# Fitting a nanobody to a YchJ-like domain

The surface in question combines β-strands, the loops around them and part of a helix, with aromatic and aliphatic side chains lying among polar ones. It belongs to a YchJ-like middle NTF2-like domain-containing protein from a Gammaproteobacteria bacterium, and the binder is a nanobody. All structures and outcomes here are model predictions, not experimental results.

Target sequence: MVRQNEWQCPCESGLVYLACCGPLLSRTTHAETAEALMRSRYTAYVRNDLDYLQSTWHPEYRPEKLPDIDNQKWLGLKIRRVEGGDKGSLEGIVEFVARFKSGSMRSRLHEISRFVWESDRWYYTTGEFVE

Starting nanobody: QVQLVETGGGLVQPGGSLRLSCTASGFNFFFFRTTWYRQAPGKQRELVAVIRPLFGGTNYTDSVRGRFTISRDNTKNMVYLQMNSLKPEDTAVYYCNVKNSDSWGQGTQVTVSS

Residues are numbered sequentially along each chain, without an antibody numbering scheme. Every substitution is in the binder, and each mutant is compared with its parent, the best design so far. The first parent has no reliably predicted position on the target.

## F27Y

Would you expect F27Y to loosen the binder's modelled hold? Yes, it loosens it. The substitution adds a hydroxyl to a ring in CDR1, the first binding loop. Neither design docks convincingly, so contacts cannot explain the difference, and F27 stays.

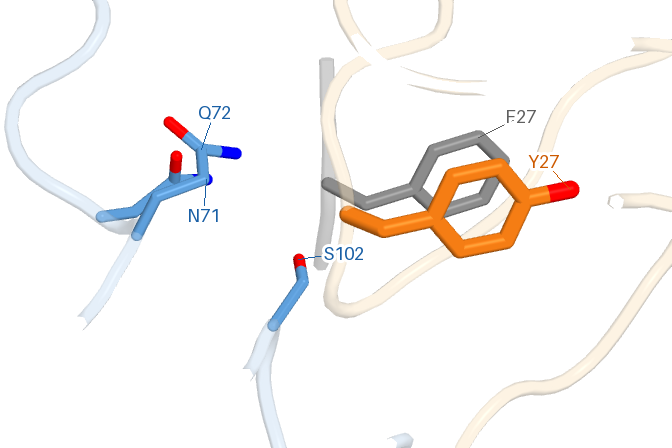
F27Y near target N71, Q72 and S102, with the old side chain gray, the new one orange and target residues blue. Dashes in these pictures mark polar contacts in a single prediction; the discussion ignores those that don't recur across predictions.

## R52Q

Does R52Q weaken or strengthen the predicted association? It strengthens it greatly. The binder now takes a well-defined position, with Q52 in CDR2 resting against target F129. A shorter, uncharged side chain may be easier to bury beside that ring than arginine. This mutant becomes the parent.

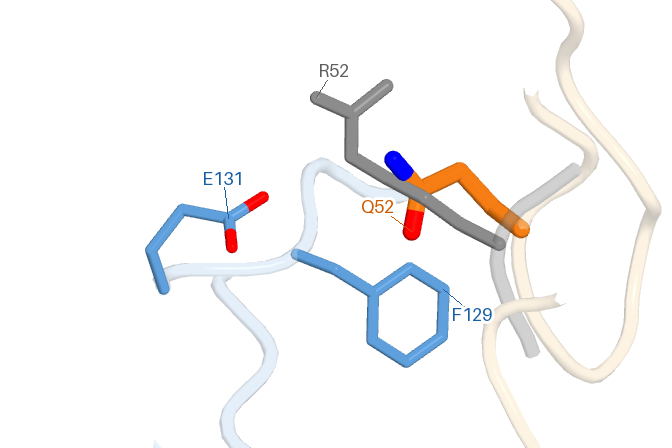
R52Q with target F129 and E131.

## G26N/F30L/F55I

Does G26N/F30L/F55I hurt or help predicted binding? It hurts badly, leaving no dependable docking. In the parent's CDR1, G26 grazes target S102 and G103, while F30 lies against target W57, L66 and P67. In CDR2, F55 covers target G127 and F129. Losing aromatic surface may matter, but no single substitution can be blamed. The parent stays.

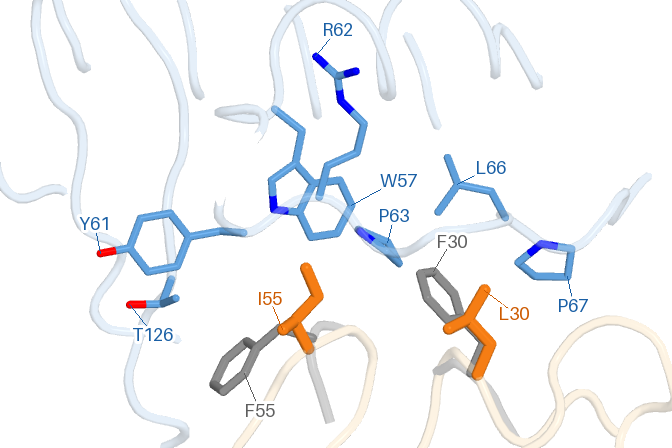
F30L and F55I laid onto the parent's pose, near target W57, Y61, L66, P67 and T126.

## F27G/F30L/K99Y

Is F27G/F30L/K99Y a predicted gain, loss or wash? A large loss, and the binder's placement again becomes uncertain. The mutant gives up the F27 ring that meets target M105, shrinks F30, and replaces a CDR3 lysine that brushes target V130 and E131. Sharing F30L with the previous mutant makes that substitution a suspect, without isolating it. None of these changes is kept.

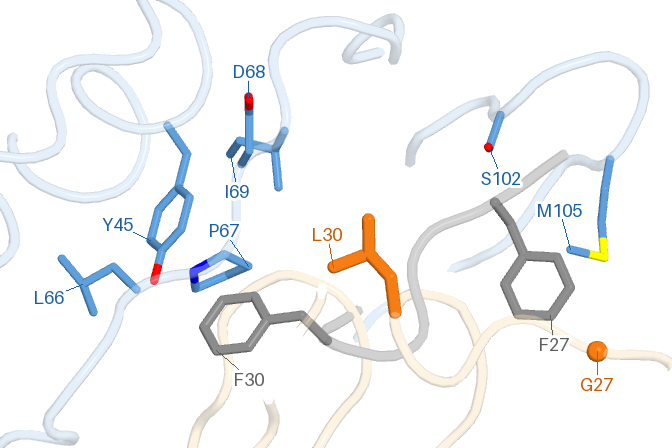
F30L and F27G with target L66, P67, S102 and M105.

## L54Y

How would you characterise the computed effect of L54Y? It is strongly unfavourable. In CDR2, L54 sits against target L109 and F129. Tyrosine instead reaches target Y45, Q72, W74 and F100, keeps L109, and makes a backbone hydrogen bond to Y45.

The binder shifts, however, and its F31, F32 and F55 part from target Y45, S102 and G127, respectively. The larger ring seems to compete for space that F31 already uses. Leucine stays.

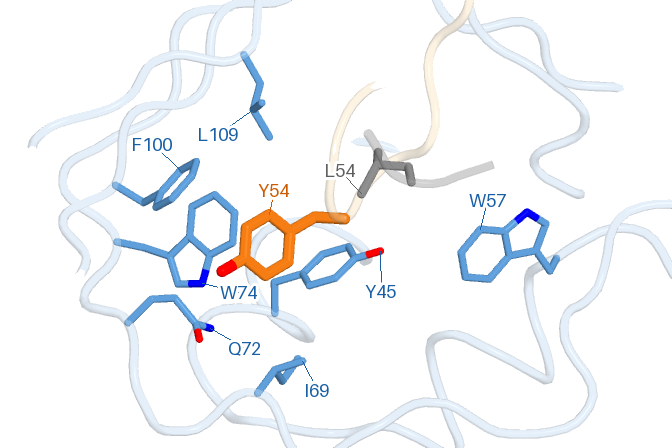
L54Y among target Y45, Q72, W74, F100 and L109.

## N28L

Does N28L cost anything in predicted binding? No, it brings a clear gain. Like asparagine, leucine at this CDR1 position touches target P67 and I69, but it adds contact with Q72 and a backbone hydrogen bond to S102. A nonpolar side chain plausibly suits the proline and isoleucine better than an amide does.

Elsewhere, binder L54 gains target W57 and binder K99 hydrogen-bonds to the backbone of target V130, while binder V98 leaves target M105. This is the new parent.

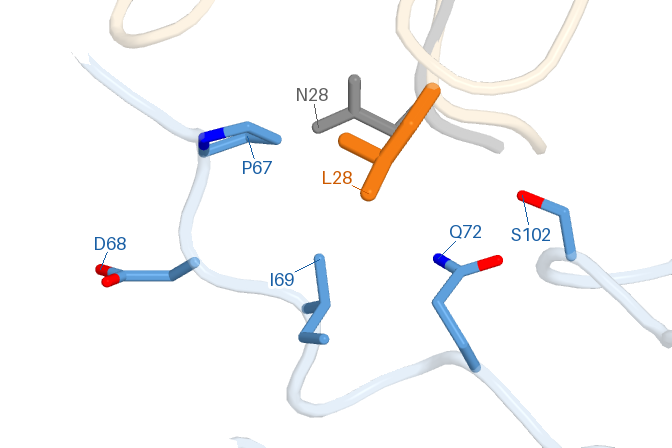
N28L with target P67, I69, Q72 and S102.

## F55A/K99N/N100G

Would you expect F55A/K99N/N100G to loosen the modelled hold? No, it is about the same. Binder position 55 trades packing on target T126, G127 and F129 for glancing contact with W57, Y61, T125 and T126. In CDR3, position 99 exchanges its contacts with target V130 and E131 for a hydrogen bond to target S107, which position 100 no longer brushes. These positions appear adaptable, though opposing effects could cancel. The parent stays.

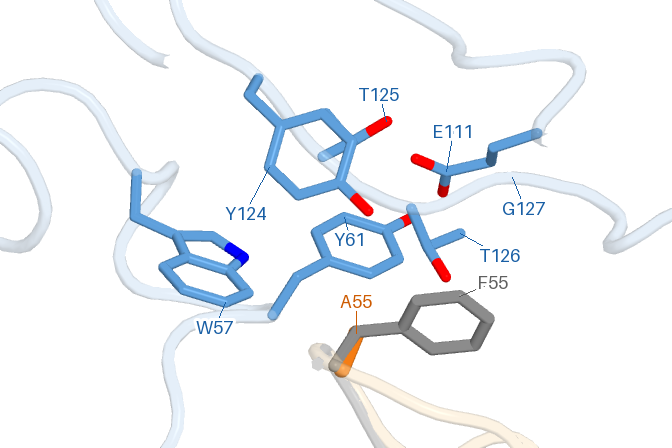
F55A from the triple mutant, with target W57, Y61, T125, T126 and G127.

## F55A

Does F55A alone weaken or strengthen the predicted association? It does neither. Alanine settles against target W57 and P63 and makes a backbone hydrogen bond to target T126. Binder R33 gains contact with target E131, while binder L54 loses target L109. The ring at 55 therefore looks dispensable, but with no gain the parent is unchanged.

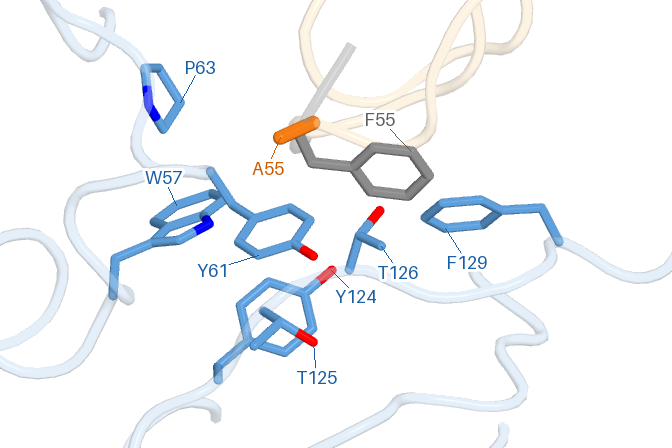
F55A with target W57, P63, T126 and F129.

## F29L/F55A/S101L

Does F29L/F55A/S101L hurt or help predicted binding? It helps. Position 29 in CDR1 has no lasting target contact before or after. A55 meets target W57 in place of the phenylalanine's partners, and L101 in CDR3 just reaches target M105, where serine made no steady contact.

Binder K99 swaps its hydrogen bond to target V130 for a salt bridge with target E131, and binder F30 loses a contact with target Y45. Since F55A alone is neutral, the other substitutions probably contribute, but their shares are unknown. All three enter the new parent.

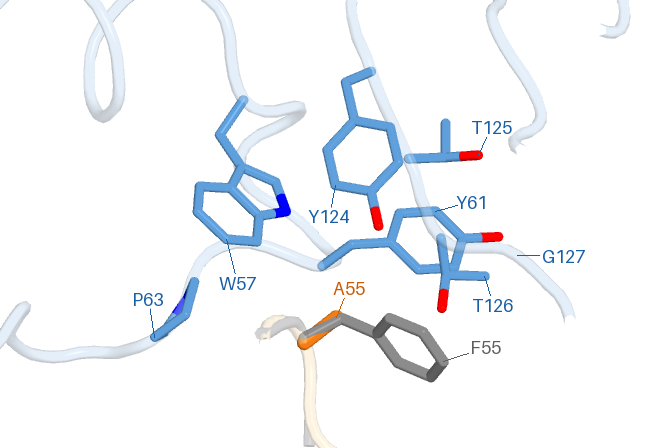
F55A from this combination, with target W57, Y61, P63 and T126.

## F31D

Is F31D a predicted gain, loss or wash? A heavy loss. F31 in CDR1 nestles among target Y45, I69, Q72, W74 and F100, and with aspartate the binder has no credible placement. A small charged group would fill this largely aromatic pocket poorly and be costly to strip of water. F31 stays.

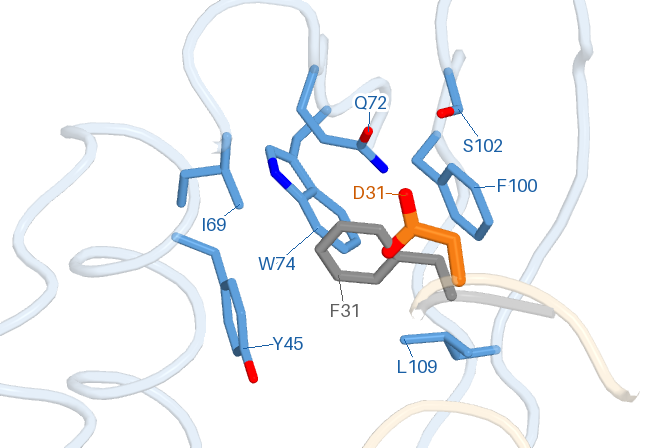
F31D laid onto the parent's pose, among target Y45, I69, Q72, W74 and F100.

## L28G/F30I/L101A

How would you characterise the computed effect of L28G/F30I/L101A? It is very unfavourable. Glycine at 28 keeps the backbone hydrogen bond to target S102 but loses target P67 and I69. Isoleucine at 30 retains target P67 without W57 or L66, and alanine at 101 falls short of target M105. The combined loss of nonpolar contact is a likely cause, and the parent stands.

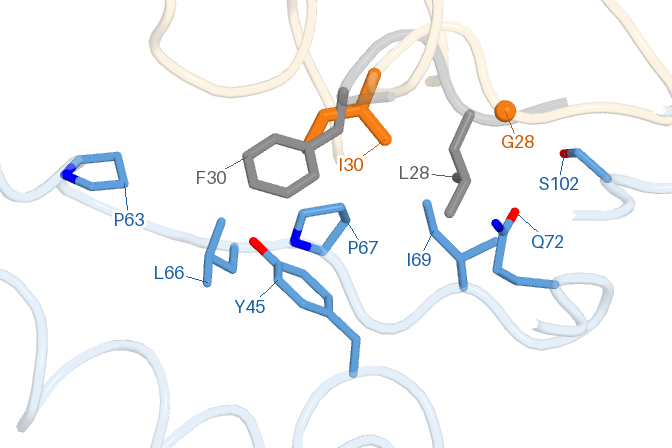
F30I and L28G with target L66, P67, I69 and S102.

## F30V

Does F30V cost anything in predicted binding? Yes, binding clearly falls. Valine touches target P67 but misses W57 and L66, which phenylalanine reaches. Binder L28 also loses target P67 and binder L54 loses target W57, suggesting that the ring supports the packing around it. A new hydrogen bond from binder N100 to the backbone of target R106 does not make up the difference. F30 stays.

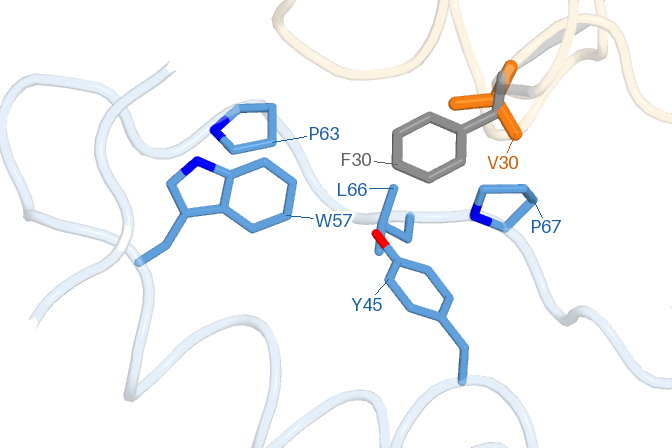
F30V with target W57, L66 and P67.

## F31I

Would you expect F31I to loosen the modelled hold? Yes, it does. Isoleucine keeps target Q72 and F100 but loses Y45, I69 and W74, and binder L28 also slips off target I69. The setback is milder than with aspartate, so nonpolar character seems to help, while filling the pocket appears to take a broad ring. The parent is retained.

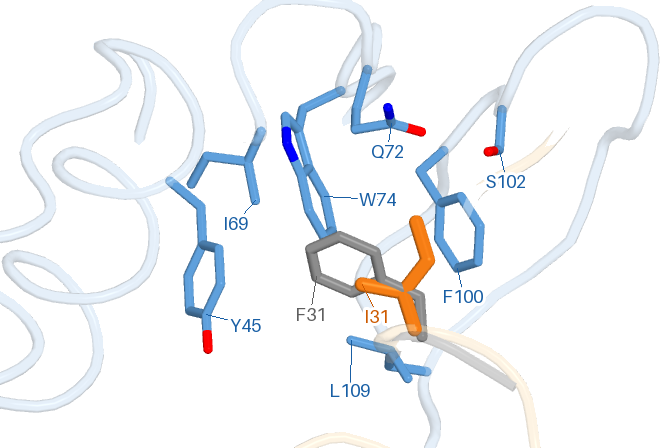
F31I among target Y45, I69, Q72, W74 and F100.

## F30A

Does F30A weaken or strengthen the predicted association? It weakens it sharply. Of the ring's partners, alanine keeps only target P67. Binder L28 loses target P67 and I69, and binder L54 loses target W57, although binder F31 picks up P67 and binder N100 bonds to the target's R106 backbone. The steeper drop than with valine fits a need for bulk here. F30 stays.

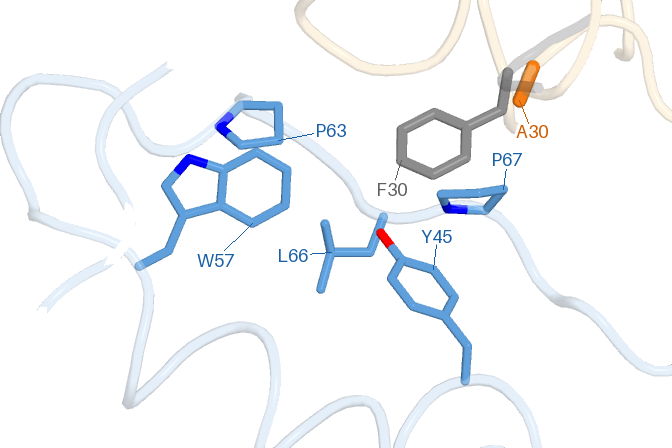
F30A with target W57, L66 and P67.

## R33N

Does R33N hurt or help predicted binding? Neither, to any clear degree. The salt bridge from this CDR1 position to target E131 becomes a hydrogen bond, and binder L101 lies more closely against target M105. A neutral polar partner seems adequate, perhaps because binder K99 also offers a positive charge nearby. The parent keeps R33.

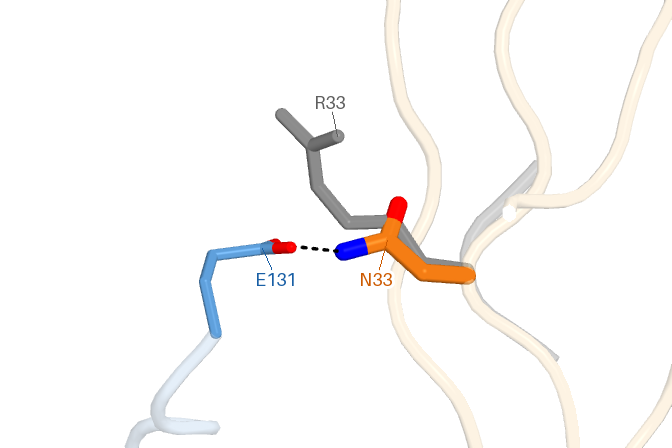
R33N with target E131.

## What this target wants

The best design carries N28L/F29L/R52Q/F55A/S101L. It has a confidently modelled interface and is predicted to bind far better than the start.

Final nanobody: QVQLVETGGGLVQPGGSLRLSCTASGFLLFFFRTTWYRQAPGKQRELVAVIQPLAGGTNYTDSVRGRFTISRDNTKNMVYLQMNSLKPEDTAVYYCNVKNLDSWGQGTQVTVSS

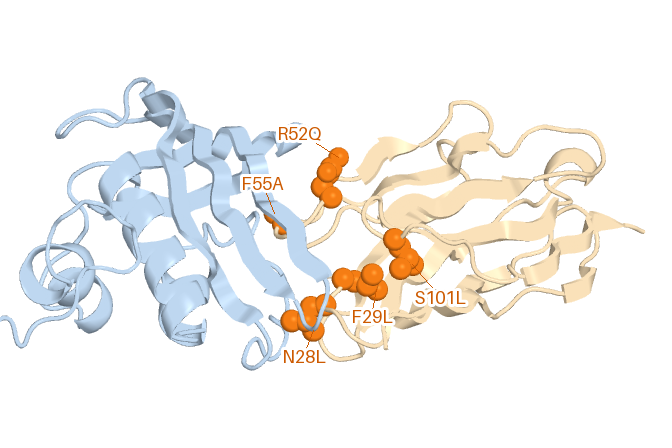
The final complex, with the target pale blue, the binder pale orange and side chains that differ from the start as orange spheres.

The predictions favor an interface built on CDR1 rings: binder F31 in the pocket of target Y45, I69, Q72, W74 and F100, and binder F30 against target W57, L66 and P67. Leucine at binder position 28 suits target P67 and I69. Binder F27 and F32 cover target S102 and M105, though their individual worth is not established.

In CDR2, the predictions favor glutamine over arginine at 52, beside target F129, and leucine over tyrosine at 54, against target W57, L109 and F129. Binder position 55 accepts alanine, and the charged contacts of binder R33 and K99 with target E131 appear replaceable by other polar contacts. The changes to avoid are shrinking F30 or F31, putting a negative charge at 31, and crowding that pocket with a bulky ring from position 54.